Client: The target is phosphoribosylglycinamide formyltransferase: MPRPIKLAVLISGGGTTLKNLIDKIDAGQLNAQIVVVISNTPHAKGLRFAEEAGIEHHVLDWNRYESPEKFSQDVFALCRSKRAKLVVLAGFLKKLVIPNDFFGRVVNIHPALIPAFCGKGFYGRHVHEAVLKYGAKLSGCTVHFADNEYDHGPIILQKVVPVLDDDTPETLAARVFEAECEAYPEAIRLIAENRVEIRGRKVYIHPAESDEEEELP

The starting nanobody, numbered sequentially along its chain, is: EVQLVESGGGVVQPGRSLRLSCAASGFLIEDYAMHWVRQAPGKGLEWIGNINQLGITFYNPSLKSLVTISRDDSTNTLYLQMNSLRAEDTAIYYCAKQNPEIQSDDPLERLDYWGKGTLVTVSS

Structure prediction before any mutation:
């Protein structure tokens, strides 16, 4: 097994995405190590998942910072000190100002098919409410690199789910979350396997190395 | 202490391939974004691309050349594979290390150590 990719995971709330990553790692389905969990609030219930898993966690209280820039400086300084290779946004709701040494090293998952139903104001339940109100027949999730604009960076992969006639925001959210639970570990795995190339806005995924090269007849 | 030494340049015929190497010492290339830059005769510097700490490669979207950046962490060596070379690819090719403390939108402004370059001449 190659060395696990070191992750910093940022949360703002319930931490269900963090819990999924922990579960995939524990099951041997994701070769990663979460070296730090960072919350922007002491009230994020997801901090318990880090505590229960024995993962180092910190609160950098966003409300105590003068600006997103100052907040971001402390976040990324902590990520550097823990030698995180990839910063994983997991229900993280605050604006980050990403320093140049972390360009291409911050990922996010959004519970819609970007470019639809994304941007300022589209988070959590609001996304699913908008999908249902518009009458879209497909929804899903998008894993993308984060930049300094909401839901804007290059897309790594997307998973599609149907919107059902009887859906509520809650039932649609649950179906989308099931897709997120597969999509986020998959995207992190692609990055860890050195299969990601970026040209401008486009992300190219290279095929896996053949296991046949390691076997002899 | 920090040194970058490019090699593999020379005269090649159009349509051929060439692989440039950059041997690094004084630091581990896996800890930094590493870049390739070229300068054609009479032209300014042209950023080719980089490979970051995660092994993710980024390329200049305006670049017409068929290039691939890779690295070998065990030998501390950066590579530039160039395919289907054209006369327009004639240039001095530099490898360079990114300074993580410099915050600039221009990738060329973020580079602190440069190799001396290796000349590639694509002769018709």
């Amino acid at each position: 097994m190659p060395r696990p990719i070191k992750l910093a995971v940022l949360i703002s709330g319930g931490g269900t995405t963090l819990k999924n990553l922990i579960d995939k790692i524990d099951a041997g389905q994701l070769n990663a190590q979460i070296v730090v969990v960072i919350s922007n609030t002491p009230h994020a219930k997801g901090l318990r998942f880090a505590e229960e898993a024995g993962i180092e966690h910190h609160v950098l209280d966003w409300n105590r910072y003068e600006s997103p820039e100052k907040f971001s400086q402390d976040v990324f300084a902590l990520c550097r000190s823990k030698r995180a290779k990839l910063v994983v946004l997991a229900g993280f709701l605050k604006k980050l100002v990403i320093p140049n040494d972390f360009f291409g090293r911050v990922v996010n998952i959004h519970p819609a098919l970007i470019p639809a139903f994304c941007g300022k104001g589209f988070y959590g339940r609001h996304v699913h409410e908008a999908v249902l109100k518009y009458g879209a027949k497909l929804s899903g999730c998008t894993v993308h690199f984060a930049d300094n604009e909401y839901d804007h960076g290059p897309i790594i992969l997307q998973k599609v789910v149907p919107v059902l006639d009887d859906d509520t925001p809650e039932t649609l959210a649950a179906r989308v979350f099931e897709a997120e639970c597969e999509a986020y570990p998959e995207a992190i795995r692609l990055i860890a396997e050195n299969r990601v190339e970026i040209r401008g806005r486009k992300v190219y995924i290279h095929p896996a190395e053949s296991d046949e090269e390691e076997e002899l007849p | 202490e920090v040194q970058l030494v490019e090699s593999g340049g020379g005269v090649v015929q159009p349509g051929r391939s060439l692989r440039l190497s950059c041997a690094a010492s004084g630091f581990l290339i896996e800890d930094y974004a590493m870049h390739w830059v070229r300068q054609a005769p009479g032209k300014g510097l042209e950023w080719i691309g980089n490979i970051n700490q995660l092994g993710i490669t980024f390329y200049n979207p305006s670049l017409k050349s068929l290039v691939t950046i890779s690295r070998d962490d065990s030998t501390n060596t950066l590579y530039l594979q160039m395919n289907s070379l054209r006369a327009e690819d004639t240039a001095i090719y530099y490898c360079a290390k990114q300074n993580p403390e410099i915050q600039s939108d221009d990738p060329l402004e973020r580079l602190d150590y440069w190799g001396k370059g290796t000349l590639v001449t694509v002769s018709s």

How does it sit?

Consultant: Mainly on CDR2. Its Asn52, Gln53 and Leu54 gather around target Arg105, while its Ile56 and Phe58 lie against the target strand carrying Ile198. CDR3 meets the target loop around Asn100. All structures and binding changes here are computed by a model, not measured.

Client: Binder Leu54 touches target Ile5, Lys85, Leu86, Arg105 and Ile191. What does alanine in its place do to the complex?

Consultant: It is predicted to strengthen it, so this becomes the working design. Ala54 touches only target Arg105, but binder Asp31 gains a salt bridge to target Lys85, and hydrogen bonds form to the target backbone at Gly104 and Val196. A smaller side chain probably lets the loop settle.

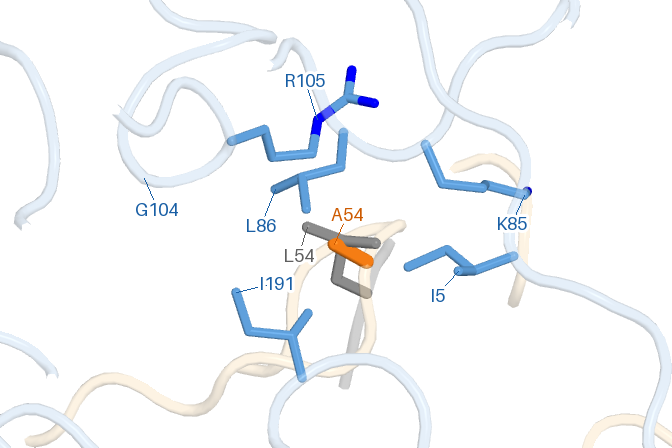
Alanine (orange) in place of Leu54 (gray), with target residues in blue, including Lys85, Arg105 and Ile191. In every panel, a dashed line is a polar contact in that particular model; the text goes by what most predictions agree on, which may be fewer bonds.

Client: Binder Gln53 hydrogen-bonds to target Arg105, and Phe58 rests on target Gly104 and Ile198. With aspartate and leucine in their respective places, is the binder less sticky?

Consultant: Yes, far less, by prediction. Asp53 forms a salt bridge with the arginine, but Leu58 loses the glycine, and binder Ala54 loses its contact. Either substitution could be responsible.

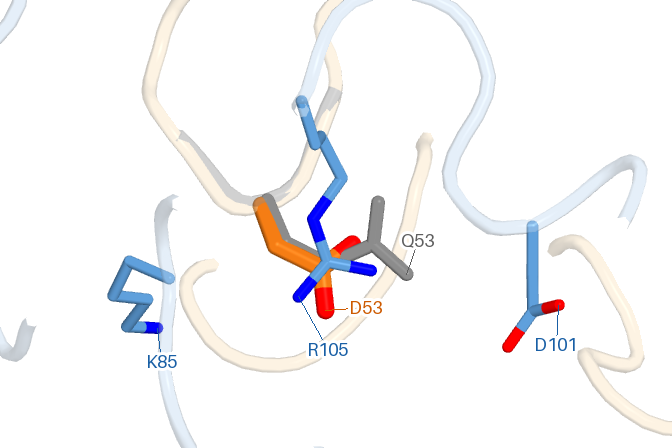
Aspartate in place of Gln53, with target Lys85, Asp101 and Arg105.

Client: Binder Thr57 pairs backbone to backbone with target Val196 and Ile198. Which way does histidine there, with lysine in place of Gln53, push binding?

Consultant: Sharply downward in the model. His57 keeps the pairing, while Lys53 lies against target Lys85 and Arg105 without glutamine's hydrogen bond. Charge repulsion is plausible, though neither substitution is isolated.

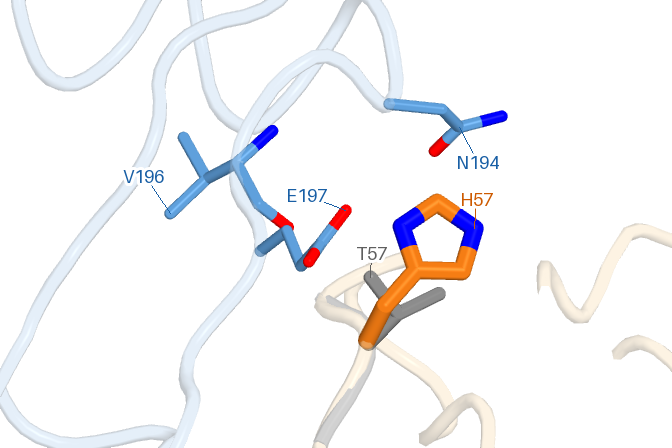
Histidine in place of Thr57, with target Asn194, Val196 and Glu197.

Client: Binder Ser104 bonds through its backbone to target Asn100. Does the variant with isoleucine there bind more tightly?

Consultant: No, predicted binding is essentially unchanged, so serine stays. Ile104 only grazes that asparagine, suggesting the bond matters little.

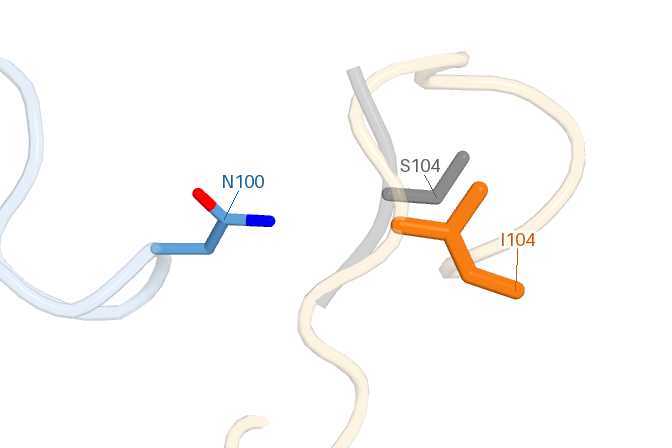
Isoleucine in place of Ser104, with target Asn100.

Client: Is binding lost with tryptophan in place of Gln53, the partner of target Arg105?

Consultant: Yes, computed binding declines steeply. Trp53 spreads over target Arg83, Lys85 and Arg105, but the hydrogen bond goes, as does binder Ala54's contact. Extra surface apparently cannot replace that polar fit.

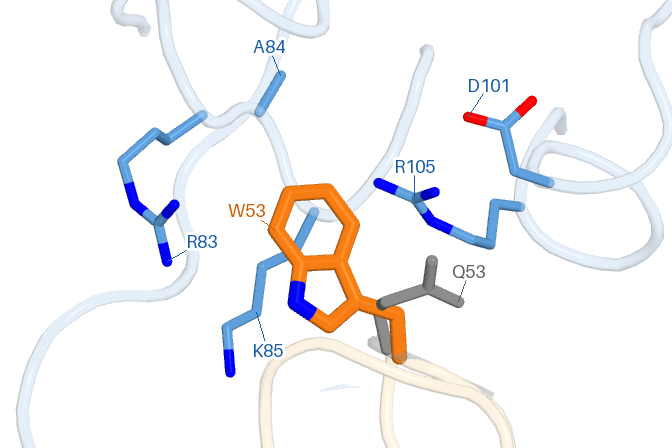
Tryptophan in place of Gln53, with target Arg83, Lys85 and Arg105.

Client: Binder Gly55 skims target Asn194 and Val196, and Ile102's backbone bonds to target Asn100. What do alanine in place of Gly55 and leucine in place of Ile102 do to the complex?

Consultant: Nothing notable is predicted, and neither is kept. Ala55 rests on target Asn194, while Leu102 loses the backbone bond. Small gains and losses may cancel.

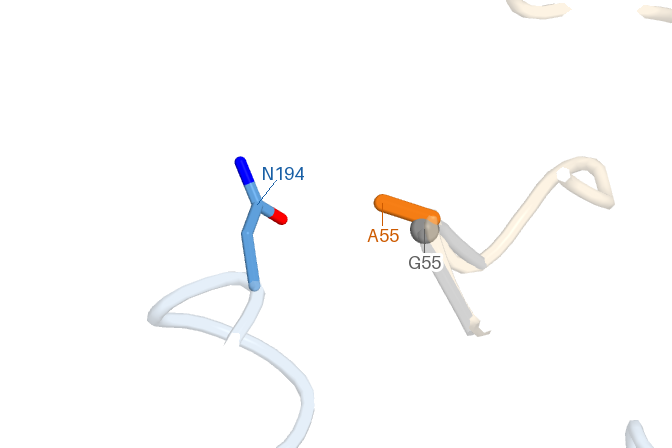
Alanine in place of Gly55, with target Asn194.

Client: Binder Thr57 also bonds through its hydroxyl to the backbone of target Val196. With valine in its place, is the binder less sticky?

Consultant: No, about equally sticky in the model, and threonine stays. Valine keeps the backbone pairing, so the hydroxyl seems dispensable.

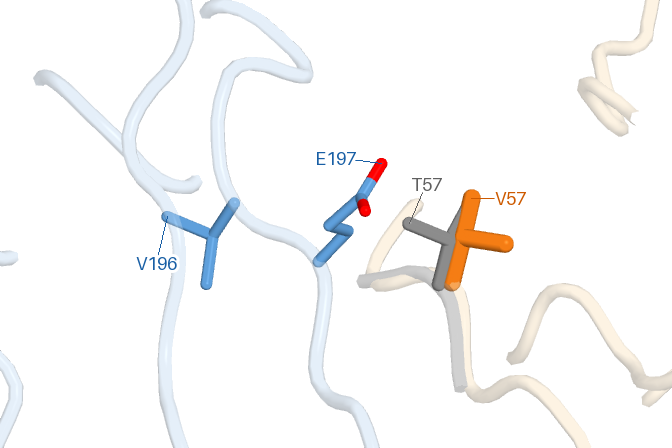
Valine in place of Thr57, with target Val196 and Glu197.

Client: In which direction does arginine in place of that same Thr57 push binding?

Consultant: Predicted binding stays put, as does the working design. Arg57 reaches target Glu197, His206 and the backbone of Asn194, while binder Ile56 loses target Val196. The preserved backbone pairing probably matters more.

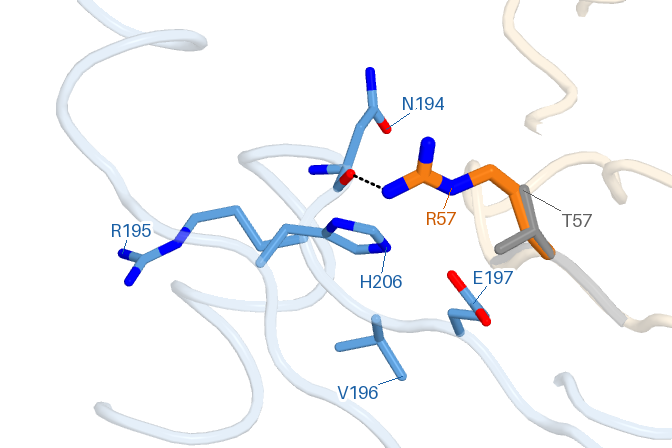
Arginine in place of Thr57, with target Asn194, Glu197 and His206.

Client: Binder Ala54 touches target Arg105, and Ile102 bonds to target Asn100. Does leucine in place of Ala54, with arginine in place of Ile102, tighten binding?

Consultant: No, it is predicted to be much weaker. Arg102 keeps the backbone bond and Leu54 adds contacts, but binder Asp31 loses salt bridges to target Arg83 and Lys85. Crowding by leucine would fit the earlier alanine result, though arginine may contribute.

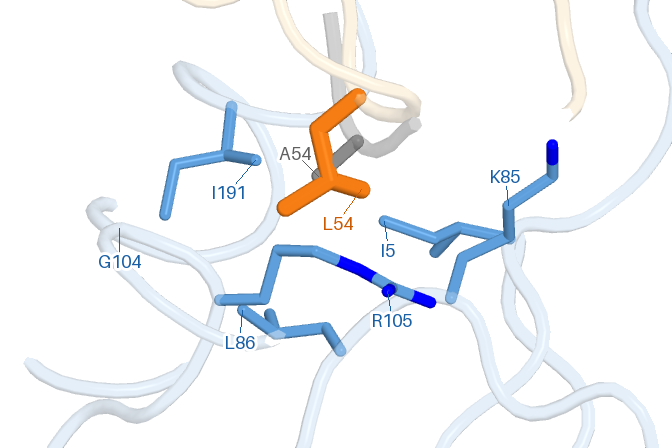
Leucine in place of Ala54, with target Lys85, Leu86, Arg105 and Ile191.

Client: Is binding lost with valine in place of Gly55, which brushes target Asn194, and tyrosine in place of the strand-pairing Thr57?

Consultant: No, the model shows a gain, and both join the working design. Val55 sits against target Asn194 and Tyr57 against target Glu197, with pairing intact, although binder Ile56 loses some contacts. The new packing may explain it, but neither substitution can be credited alone.

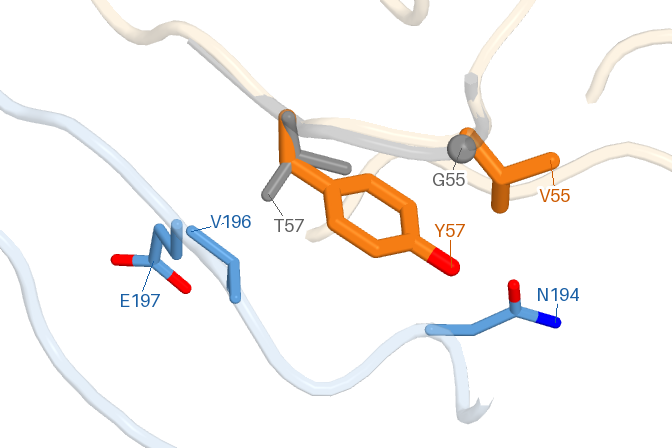
Tyrosine in place of Thr57 and valine in place of Gly55, with target Asn194, Val196 and Glu197.

Client: Binder Phe58 touches target Gly104 and Ile198, while binder Asp105 has no consistent partner. What do isoleucine in place of Phe58 and lysine in place of Asp105 do to the complex?

Consultant: They strengthen it, by prediction, and both are kept. Ile58 holds target Ile198, which binder Ile56 regains, and Lys105 forms a salt bridge with target Glu149. Charge pairing, repacking or both may outweigh the loss of binder Gln53's hydrogen bond.

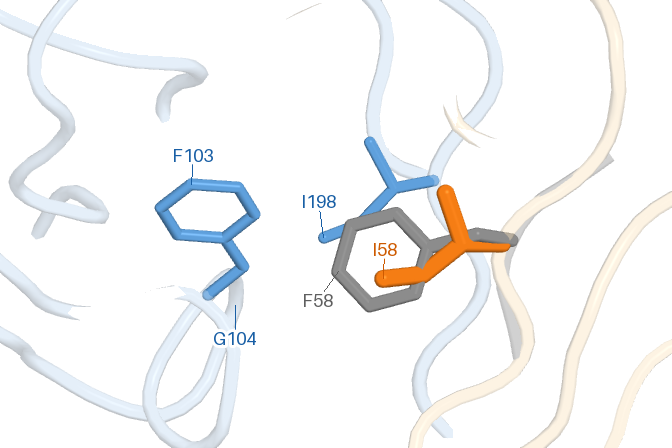
Isoleucine in place of Phe58, with target Phe103, Gly104 and Ile198.

Client: Binder Ala54 now touches target Lys85 and Arg105. Binder Gln103 lies against target Pro99 and bonds to the backbone of target Asn100. With leucine and threonine in their respective places, is the binder less sticky?

Consultant: Yes, far less in the model. Thr103 scarcely reaches the loop, Leu54 presses toward target Ile5 and Ile191, and the salt bridge to target Arg83 disappears. Lost reach and crowding could both contribute.

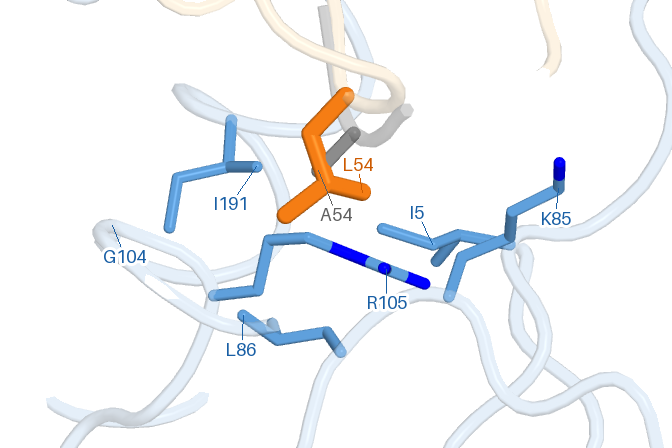
Leucine in place of Ala54, with target Ile5, Lys85, Arg105 and Ile191.

Client: Binder Tyr59 lies on target Glu197 and Arg199 and pairs with the backbone of target Ile198. Which way does lysine in its place push binding?

Consultant: Steeply downward, as computed. Lys59 finds no stable contact, the binder shifts, and its Ile56 leaves target Phe145. The aromatic ring probably anchors this end of the pairing.

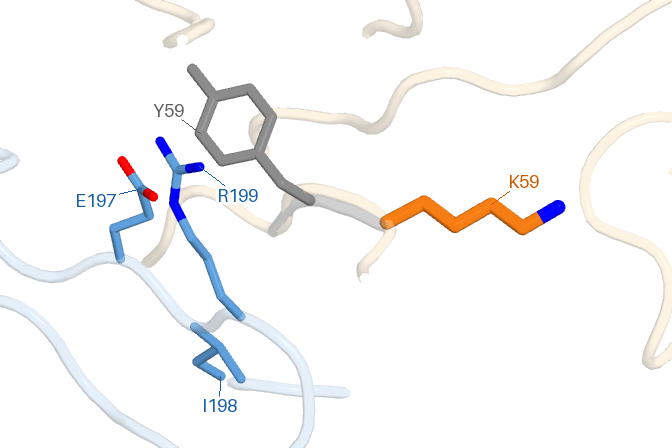
Lysine in place of Tyr59, with target Glu197, Ile198 and Arg199.

Client: Binder Asn52 bonds to the backbone of target Gly104 and touches target Arg105. Does the variant with glutamine there bind more tightly?

Consultant: No, predicted binding is far weaker. Gln52 bonds instead to the target backbone at Asn100 and Phe103, and binder Ala54 loses its contacts. One extra methylene seems enough to unseat the loop.

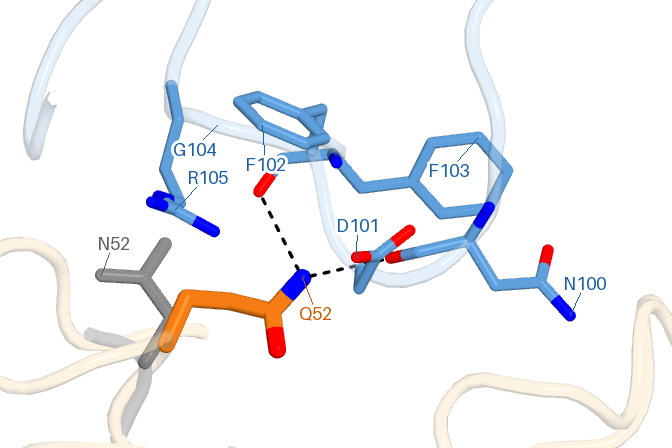
Glutamine in place of Asn52, with target Asn100, Phe103, Gly104 and Arg105.

Client: Is binding lost with glutamine in place of Ala54, beside target Lys85 and Arg105?

Consultant: Yes, modelled binding declines. Gln54 reaches target Ile5 and bonds to the backbone of target Ile191. Those gains don't explain the decline, though burying a larger polar group may be costly.

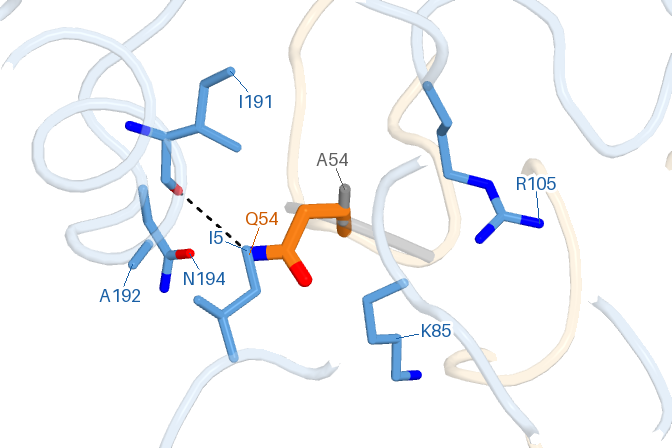
Glutamine in place of Ala54, with target Ile5, Lys85, Arg105 and Ile191.

Client: Binder Tyr57 pairs with the strand and touches target Glu197 and His206. What does threonine there, with leucine in place of Ala54, do to the complex?

Consultant: It is predicted to weaken it. Thr57 keeps only the pairing with target Ile198. Leu54 adds target Leu86 and Ile191, but the bridge to target Arg83 goes again. Either reversal may be to blame.

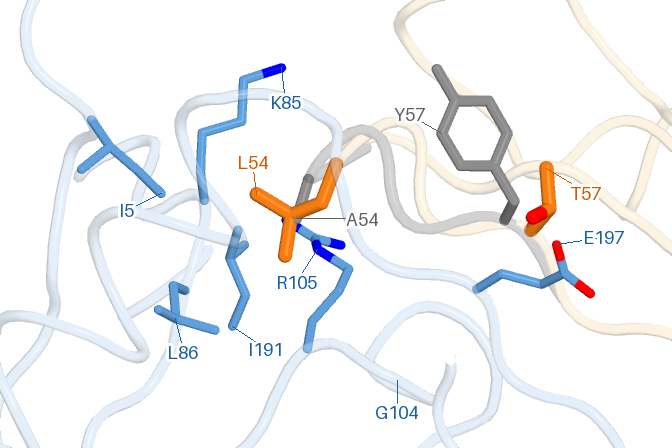
Leucine in place of Ala54 and threonine in place of Tyr57, with target Lys85, Arg105, Ile191 and Glu197.

Client: Which design comes out best overall?

Consultant: The one carrying Ala54, Val55, Tyr57, Ile58 and Lys105, predicted to bind far better than the start, with a confidently modelled interface: EVQLVESGGGVVQPGRSLRLSCAASGFLIEDYAMHWVRQAPGKGLEWIGNINQAVIYIYNPSLKSLVTISRDDSTNTLYLQMNSLRAEDTAIYYCAKQNPEIQSKDPLERLDYWGKGTLVTVSS

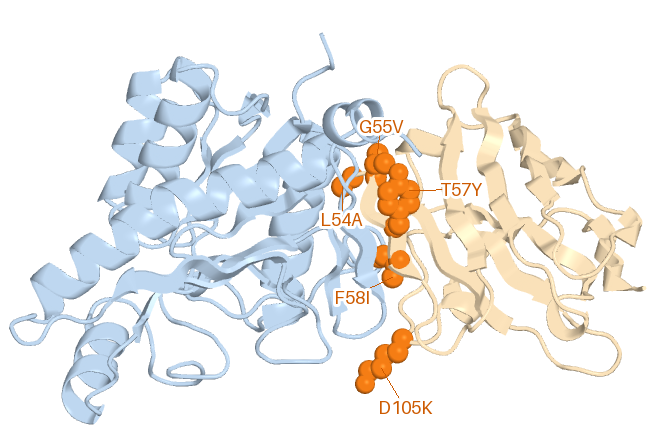
The final complex, with the target pale blue, the binder pale orange and substituted side chains as orange spheres.

Client: What does this target want from a binder?

Consultant: The predictions favor a CDR2 that pairs with the target backbone at Val196 and Ile198, supported by hydrophobic side chains at binder positions 56 and 58 and tyrosine at 59. Position 57 is tolerant, and tyrosine there does well together with Val55. Around target Arg105, they favor the binder's Asn52, Gln53 and small Ala54. In CDR3, they favor keeping polar contacts to target Asn100, as Gln103 provides. Salt bridges from binder Asp31 to target Arg83 and from binder Lys105 to target Glu149 may help.

They argue against leucine or glutamine at binder position 54, glutamine at 52, tryptophan at 53 and lysine at 59. Charge at 53 and threonine at 103 also look risky, though these appear only alongside other substitutions.